# Designing a minibinder against a GCN5-related N-acetyltransferase

The target is a bacterial GCN5-related N-acetyltransferase.

Target sequence: MKMPPEPSKTRKKFSVHLLAQGDVKVFQELAHEVWPITYKDVLSKDQISYMLEMMYSKEALRQQQQDGCDLYLLQADKHSIGFLSLQHNKDNSGKTKVQKIYVLTEYQGTGAGRFLMNFAIEEAKKQGAAAVFLNVNRYNKALYFYEHFGFKNMFSEDNDIGKGYFMEDYVMEMPITSA

Starting binder sequence: MLTEFDKEFIEELIKLMVKYQGKIGGSQKVLAFLKENKDKLSPKAYERFKALKAFFAFPGGDLTEDELKEIFKKIN

Co-folded model of the target and the binder:
């Protein structure tokens, strides 16, 4: 079997930056870059386009900020390479939901996703959250890596998102321990 | 069932994943290596190995060979 050539780049320093209300352009651009690649084997092209408009239009993102979502950009040096959306104490739950967490394909496997998730956990701790939780599509094999990271599959959830499309998810949760 | 080639390939794939983790563009090289060998792999093996691409999404990086082997056993 033929082995690929040696890697040509090293990992950069990461940072995370909270976005001001309405400052959503780069967040939207990153979503349009990462979503088609991430979901091409899970969702149809039509469903991907619908969900990008529904959840990542500038109007949708601004409304999500008004509804209590904190939107962040992940940067390597000065390049925006990923994004995060957190919602603390959603529905008086005492927990933090990771609404969105993505890293550009080129930067996957570099530790960027771990850095971003650790940031989310630290923000949840600052808010006194008992746990962090997220939805994972039931057909997305990432569930195994979330389990390895410390999340547990708690239950299934189907969400009607219109036009006959559903989000068929597991809800996964990681407790935040104070000790 | 994994063929002898499938078994050898997964060992090399995991080593490559460890070698390229932490490297910008490393995930793309590992996936290219998988795609280049698609015709040599049994169809079931290829699909299982393709599922390892989730390693590069979250919370990727800093996994040992043993950790990747354990995660691979859970993928079906």

Every structure and effect described here comes from computational prediction, and none has been measured.

## 1. I24E

The I24E variant's predicted affinity for the target decreases. In the starting design, our first parent sequence, I24 sits in a binder loop and rests against target K12 and Y107. With glutamate there, the binder cannot be placed reliably, so the new contacts are unknown. A charged group probably suits the tyrosine ring and the lysine's hydrocarbon stem less well than a nonpolar one does. I24 stays.

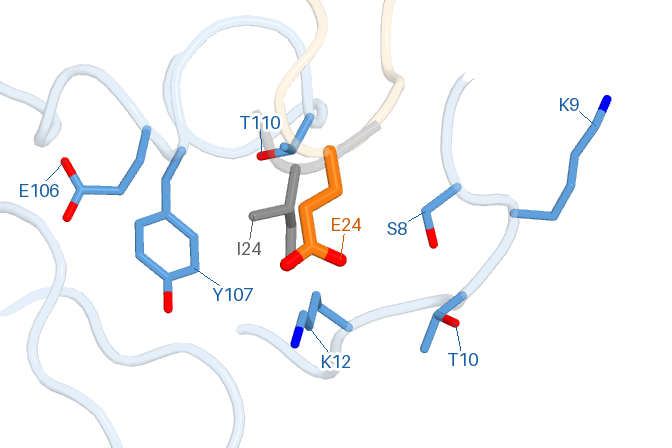
I24E is shown near target K12, E106 and Y107, with the old side chain gray, the new one orange and target residues blue. Dashes in these pictures mark polar contacts in a single prediction; the text counts only contacts that most of the models share.

## 2. S27A and P59A

When S27A and P59A are introduced into the parent sequence, predicted binding improves greatly. In binder helix 2, S27 hydrogen-bonds to the backbone of target T105, whereas A27 packs against target Q108. In helix 3, P59 lies against target F145 and F149; A59 keeps the F145 contact and makes a backbone hydrogen bond to target R114.

Nearby, binder F55 gains contact with target H148, and binder A57 forms a backbone hydrogen bond with target G109, while binder A54 loses target A142 and F145. Removing proline's constraint may let the end of helix 3 settle better, but neither replacement can be credited alone. Both enter the parent sequence.

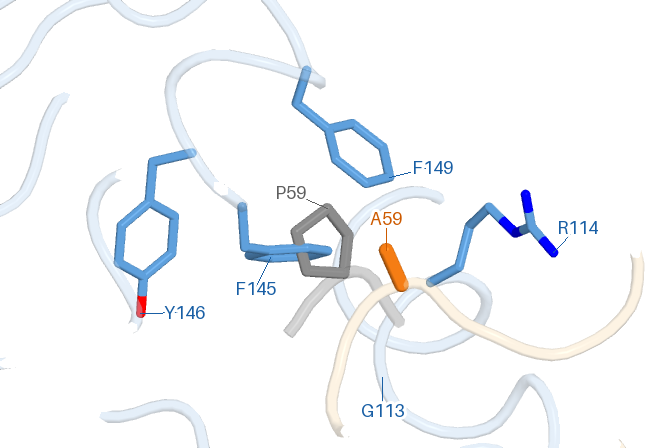
P59A is shown with target R114, F145 and F149.

## 3. E47D

E47D is predicted to be binding-neutral. E47, in binder helix 3, forms a salt bridge with target K141, which the shorter aspartate only grazes. The bridge seems to contribute little, as is common for charge pairs exposed to water. The parent sequence keeps E47.

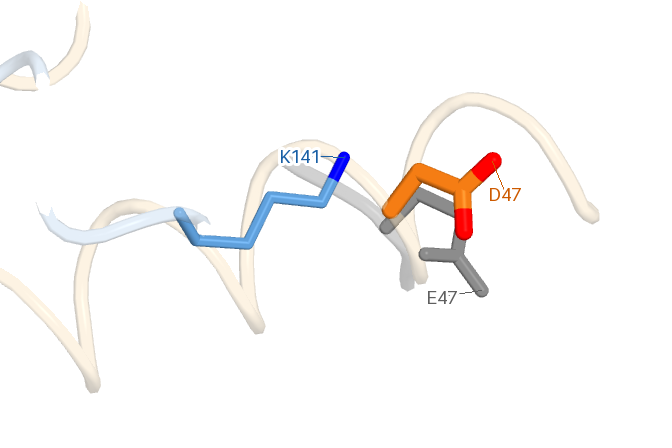
E47D is shown beside target K141.

## 4. Y20W and A27Q

With Y20W and A27Q, computed affinity decreases. Neither tyrosine nor tryptophan at position 20, in binder helix 1, holds a lasting target contact. Q27 still packs against target Q108 and adds a hydrogen bond to it, but binder A51 loses contact with target K141. Extra bulk at either position may disturb the fit; a new hydrogen bond does not guarantee a gain. Neither replacement is kept.

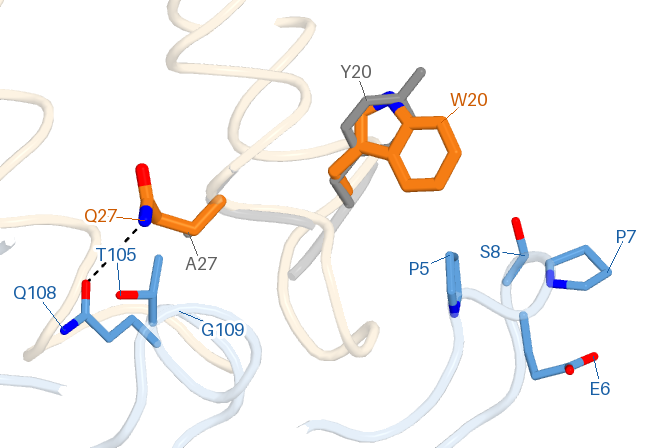
A27Q and Y20W are shown with target P5 to S8, T105 and Q108.

## 5. K23Q

When K23Q enters the parent sequence, modelled binding holds steady. This binder loop lysine only brushes target E106 and T110. Glutamine does the same and also skims target Q108, so the positive charge appears dispensable. K23 is retained.

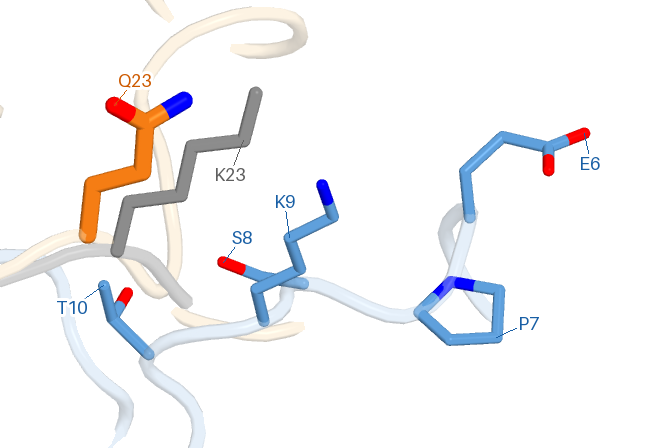
K23Q is shown alongside target E6 to T10.

## 6. E12D and G60S

Together, E12D and G60S are a large loss for predicted binding. Position 12, in binder helix 1, has no stable target contact before or after. G60, in the loop after helix 3, makes a backbone-to-backbone hydrogen bond with target G111. Serine instead hydrogen-bonds to the backbone of target G109, T110 and G111 and presses against G109, while binder D62 loses its salt bridge to target R114.

Glycine may permit a close approach or a backbone turn that serine strains. Aspartate could also weaken helix 1, so the cause remains unresolved. Both are discarded.

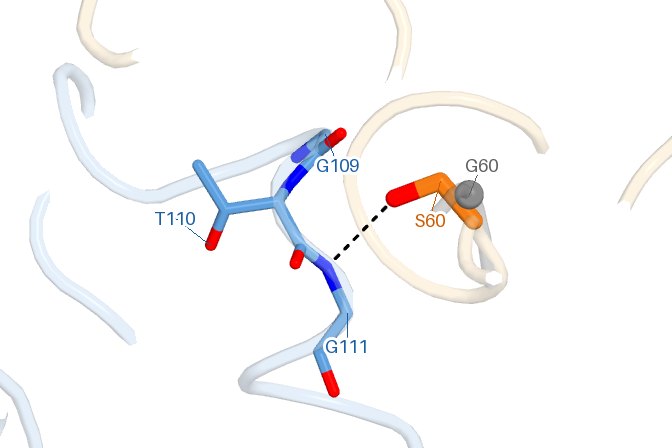
G60S is shown with target G109, T110 and G111.

## 7. E8I

The E8I variant's expected affinity is maintained. Neither residue at this site in binder helix 1 engages the target consistently, which probably explains why trading a charge for a hydrophobic group matters so little. The parent sequence is unchanged.

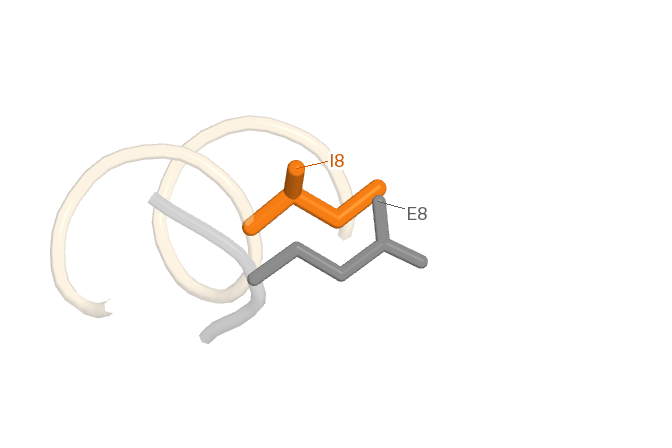
E8I is shown with no target residue close enough to draw.

## 8. F9L and A59G

When F9L and A59G are introduced, predicted binding stays about level. Binder position 9, in helix 1, has no persistent target contact in either form. G59 gives up alanine's contact with target F145 but preserves the backbone hydrogen bond to target R114, suggesting that the backbone matters more here than the methyl group.

The salt bridge from binder D62 to target R114 disappears again, so its loss alone is unlikely to explain trial 6. Neither replacement is carried forward.

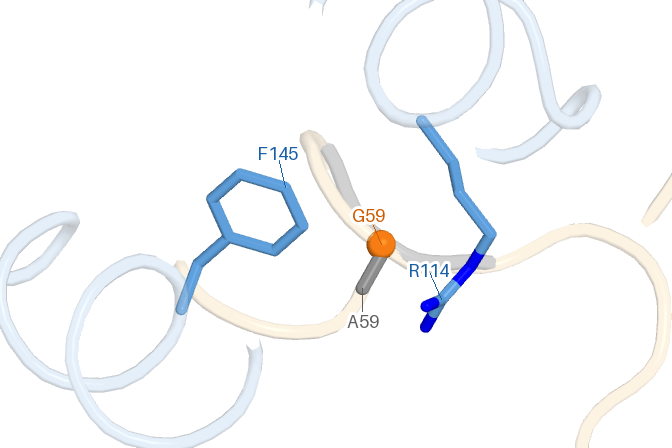
A59G is shown with target R114 and F145.

## 9. F33L and K74E

The pair F33L and K74E is a loss for computed binding. Position 33, in binder helix 2, makes no dependable target contact with either side chain, and position 74, in helix 4, only grazes target Y144 with either charge. The contacts do not explain this result. The parent sequence keeps F33 and K74.

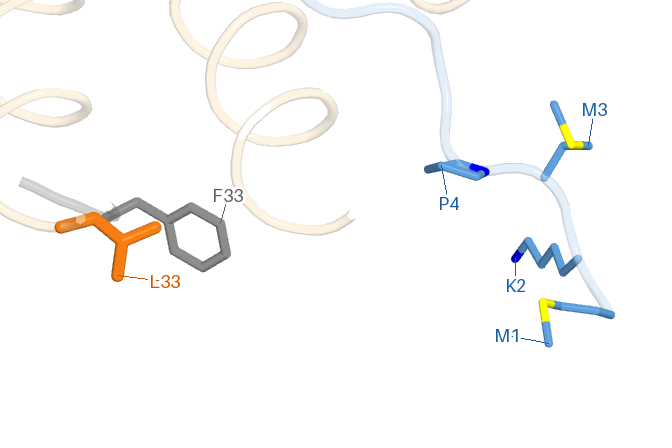
F33L is shown with target M1 to P4.

## 10. Y20R

Predicted affinity is maintained in the Y20R variant. Like tyrosine, arginine at this binder helix 1 site finds no regular partner on the target, so the aromatic ring appears unnecessary. Y20 remains.

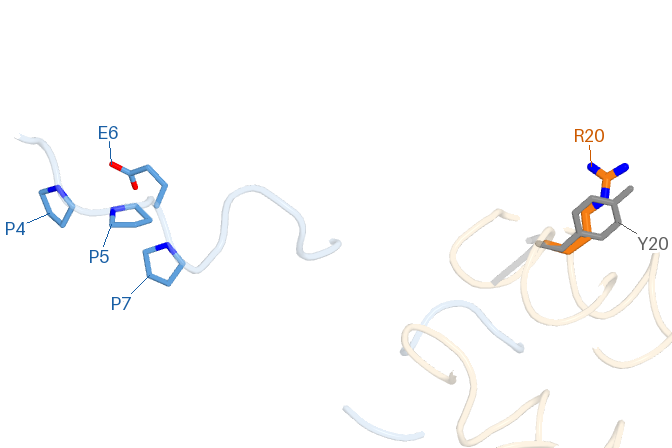
Y20R is shown near target P4 to P7.

## 11. Y20N and Q28L

With Y20N and Q28L in the parent sequence, modelled binding holds steady. Binder position 20 again lacks a lasting contact. In helix 2, L28 lies against target T105 and E106 just as glutamine does, suggesting that this contact needs no amide. Neither replacement is adopted.

The tolerance of position 20 makes A27Q the likelier cause in trial 4, although tryptophan could pose its own problem.

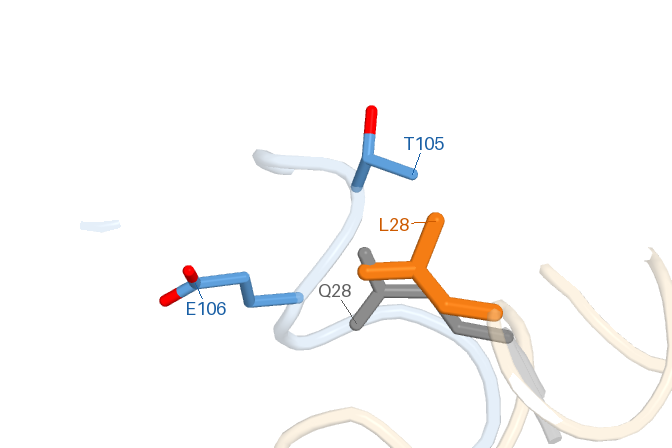
Q28L is shown beside target T105 and E106.

## 12. F58M

F58M is a gain for predicted binding. F58, in binder helix 3, occupies a largely hydrophobic patch formed by target I101, V103, G113 and F145. Methionine retains V103, F145 and the backbone hydrogen bond with target R114, but gives up I101 and G113. Binder D62 also loses its salt bridge to R114.

The contacts alone do not explain the gain, but a flexible nonpolar chain may fit here with less strain than a rigid ring. M58 joins the parent sequence.

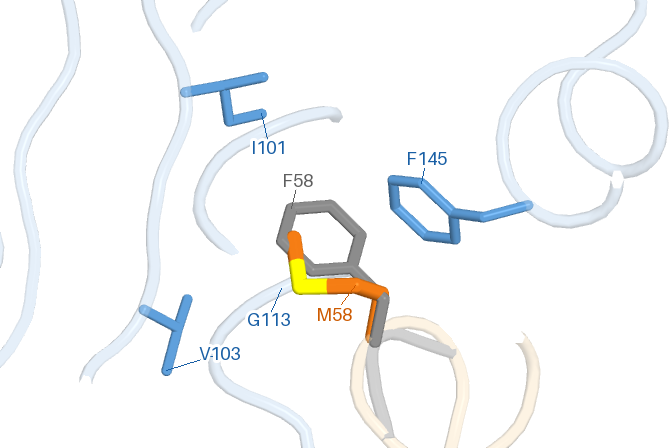
F58M is shown among target I101, V103, G113 and F145.

## 13. K50E

The K50E variant's computed affinity is essentially unchanged. K50, in binder helix 3, lightly touches target D41 and K141; glutamate brushes only K141. Binder E47 loses its salt bridge to K141, while binder D62 regains its bridge to target R114. These changes may offset each other, or both may be minor, as earlier trials suggest. K50 stays.

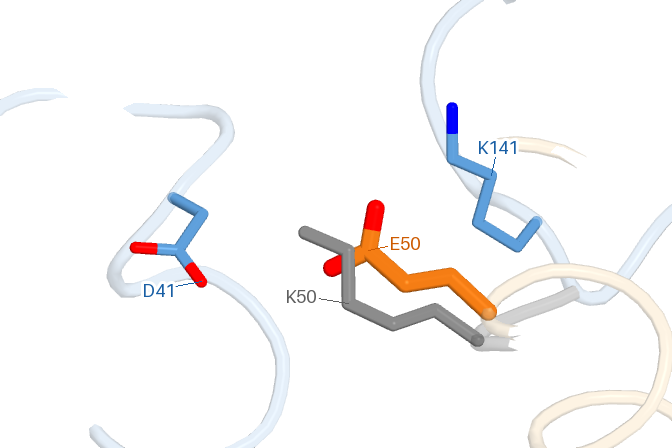
K50E is shown with target D41 and K141.

## 14. Q21R and F33E

When Q21R and F33E are introduced, predicted binding declines sharply. Binder loop position 21 only skims target G109 before and after, and position 33 still has no stable target contact. Yet the binder shifts on the target. Among other changes, binder Q28 loses target E106 and binder A51 loses target K141, while binder K50 settles against K141 and binder D62 pairs with target R11.

Both trials that replace F33 fare worse, hinting that its ring supports the binder's own fold, but neither isolates it. Both replacements are dropped.

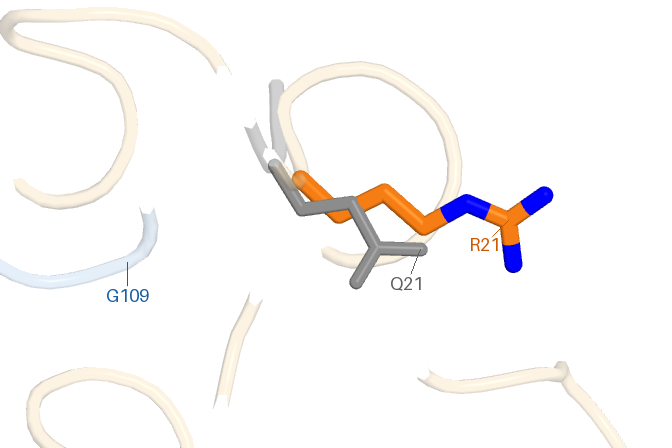
Q21R is shown beside target G109.

## 15. K19R and I24L

K19R with I24L is binding-neutral in the prediction. In binder helix 1, K19 has no consistent target contact, and arginine just reaches target E6. L24 retains isoleucine's packing against target E106 and Y107, loses target K12 and adds a backbone hydrogen bond with target S8. Set beside I24E, this suggests that nonpolar character matters more here than exact shape. Neither replacement is kept.

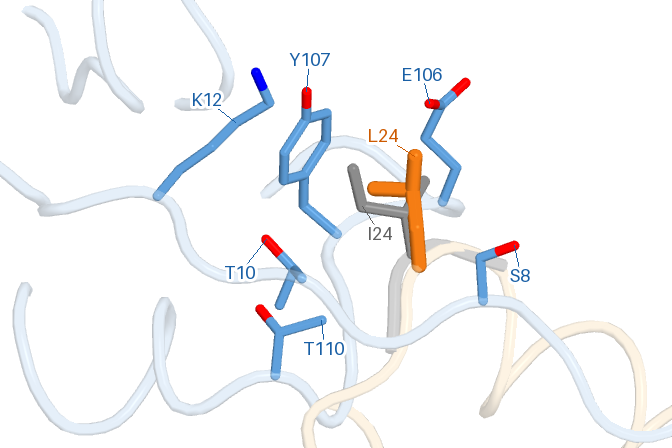
I24L is shown with target S8, K12, E106 and Y107.

## The best design and what the target favors

The best design carries S27A, P59A and F58M. Its interface is modelled with confidence, and its predicted binding is far better than that of the starting design.

Final sequence: MLTEFDKEFIEELIKLMVKYQGKIGGAQKVLAFLKENKDKLSPKAYERFKALKAFFAMAGGDLTEDELKEIFKKIN

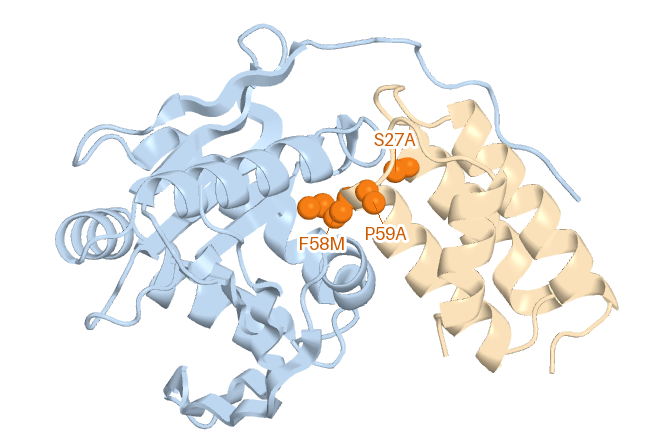
The final complex is shown with the target pale blue, the binder pale orange and the side chains that differ from the start as orange spheres.

The predictions favor a binder whose backbone lies close along target E106 to R114, hydrogen-bonding through binder G22, G25 and A57 to G60. Small residues seem to suit this approach: alanine at binder position 27, alanine or glycine at 59, and glycine at 60.

They also favor nonpolar packing around those bonds: isoleucine or leucine at binder position 24 against target Y107, and methionine over phenylalanine at 58 against target V103 and F145. Binder F55, never varied, covers target Y144, F145 and H148. The salt bridges from binder E47 and D62 appear optional.

The predictions argue against glutamate at binder position 24. Less certainly, because the evidence comes from paired replacements, they also disfavor enlarging A27 or G60 and removing the ring of F33.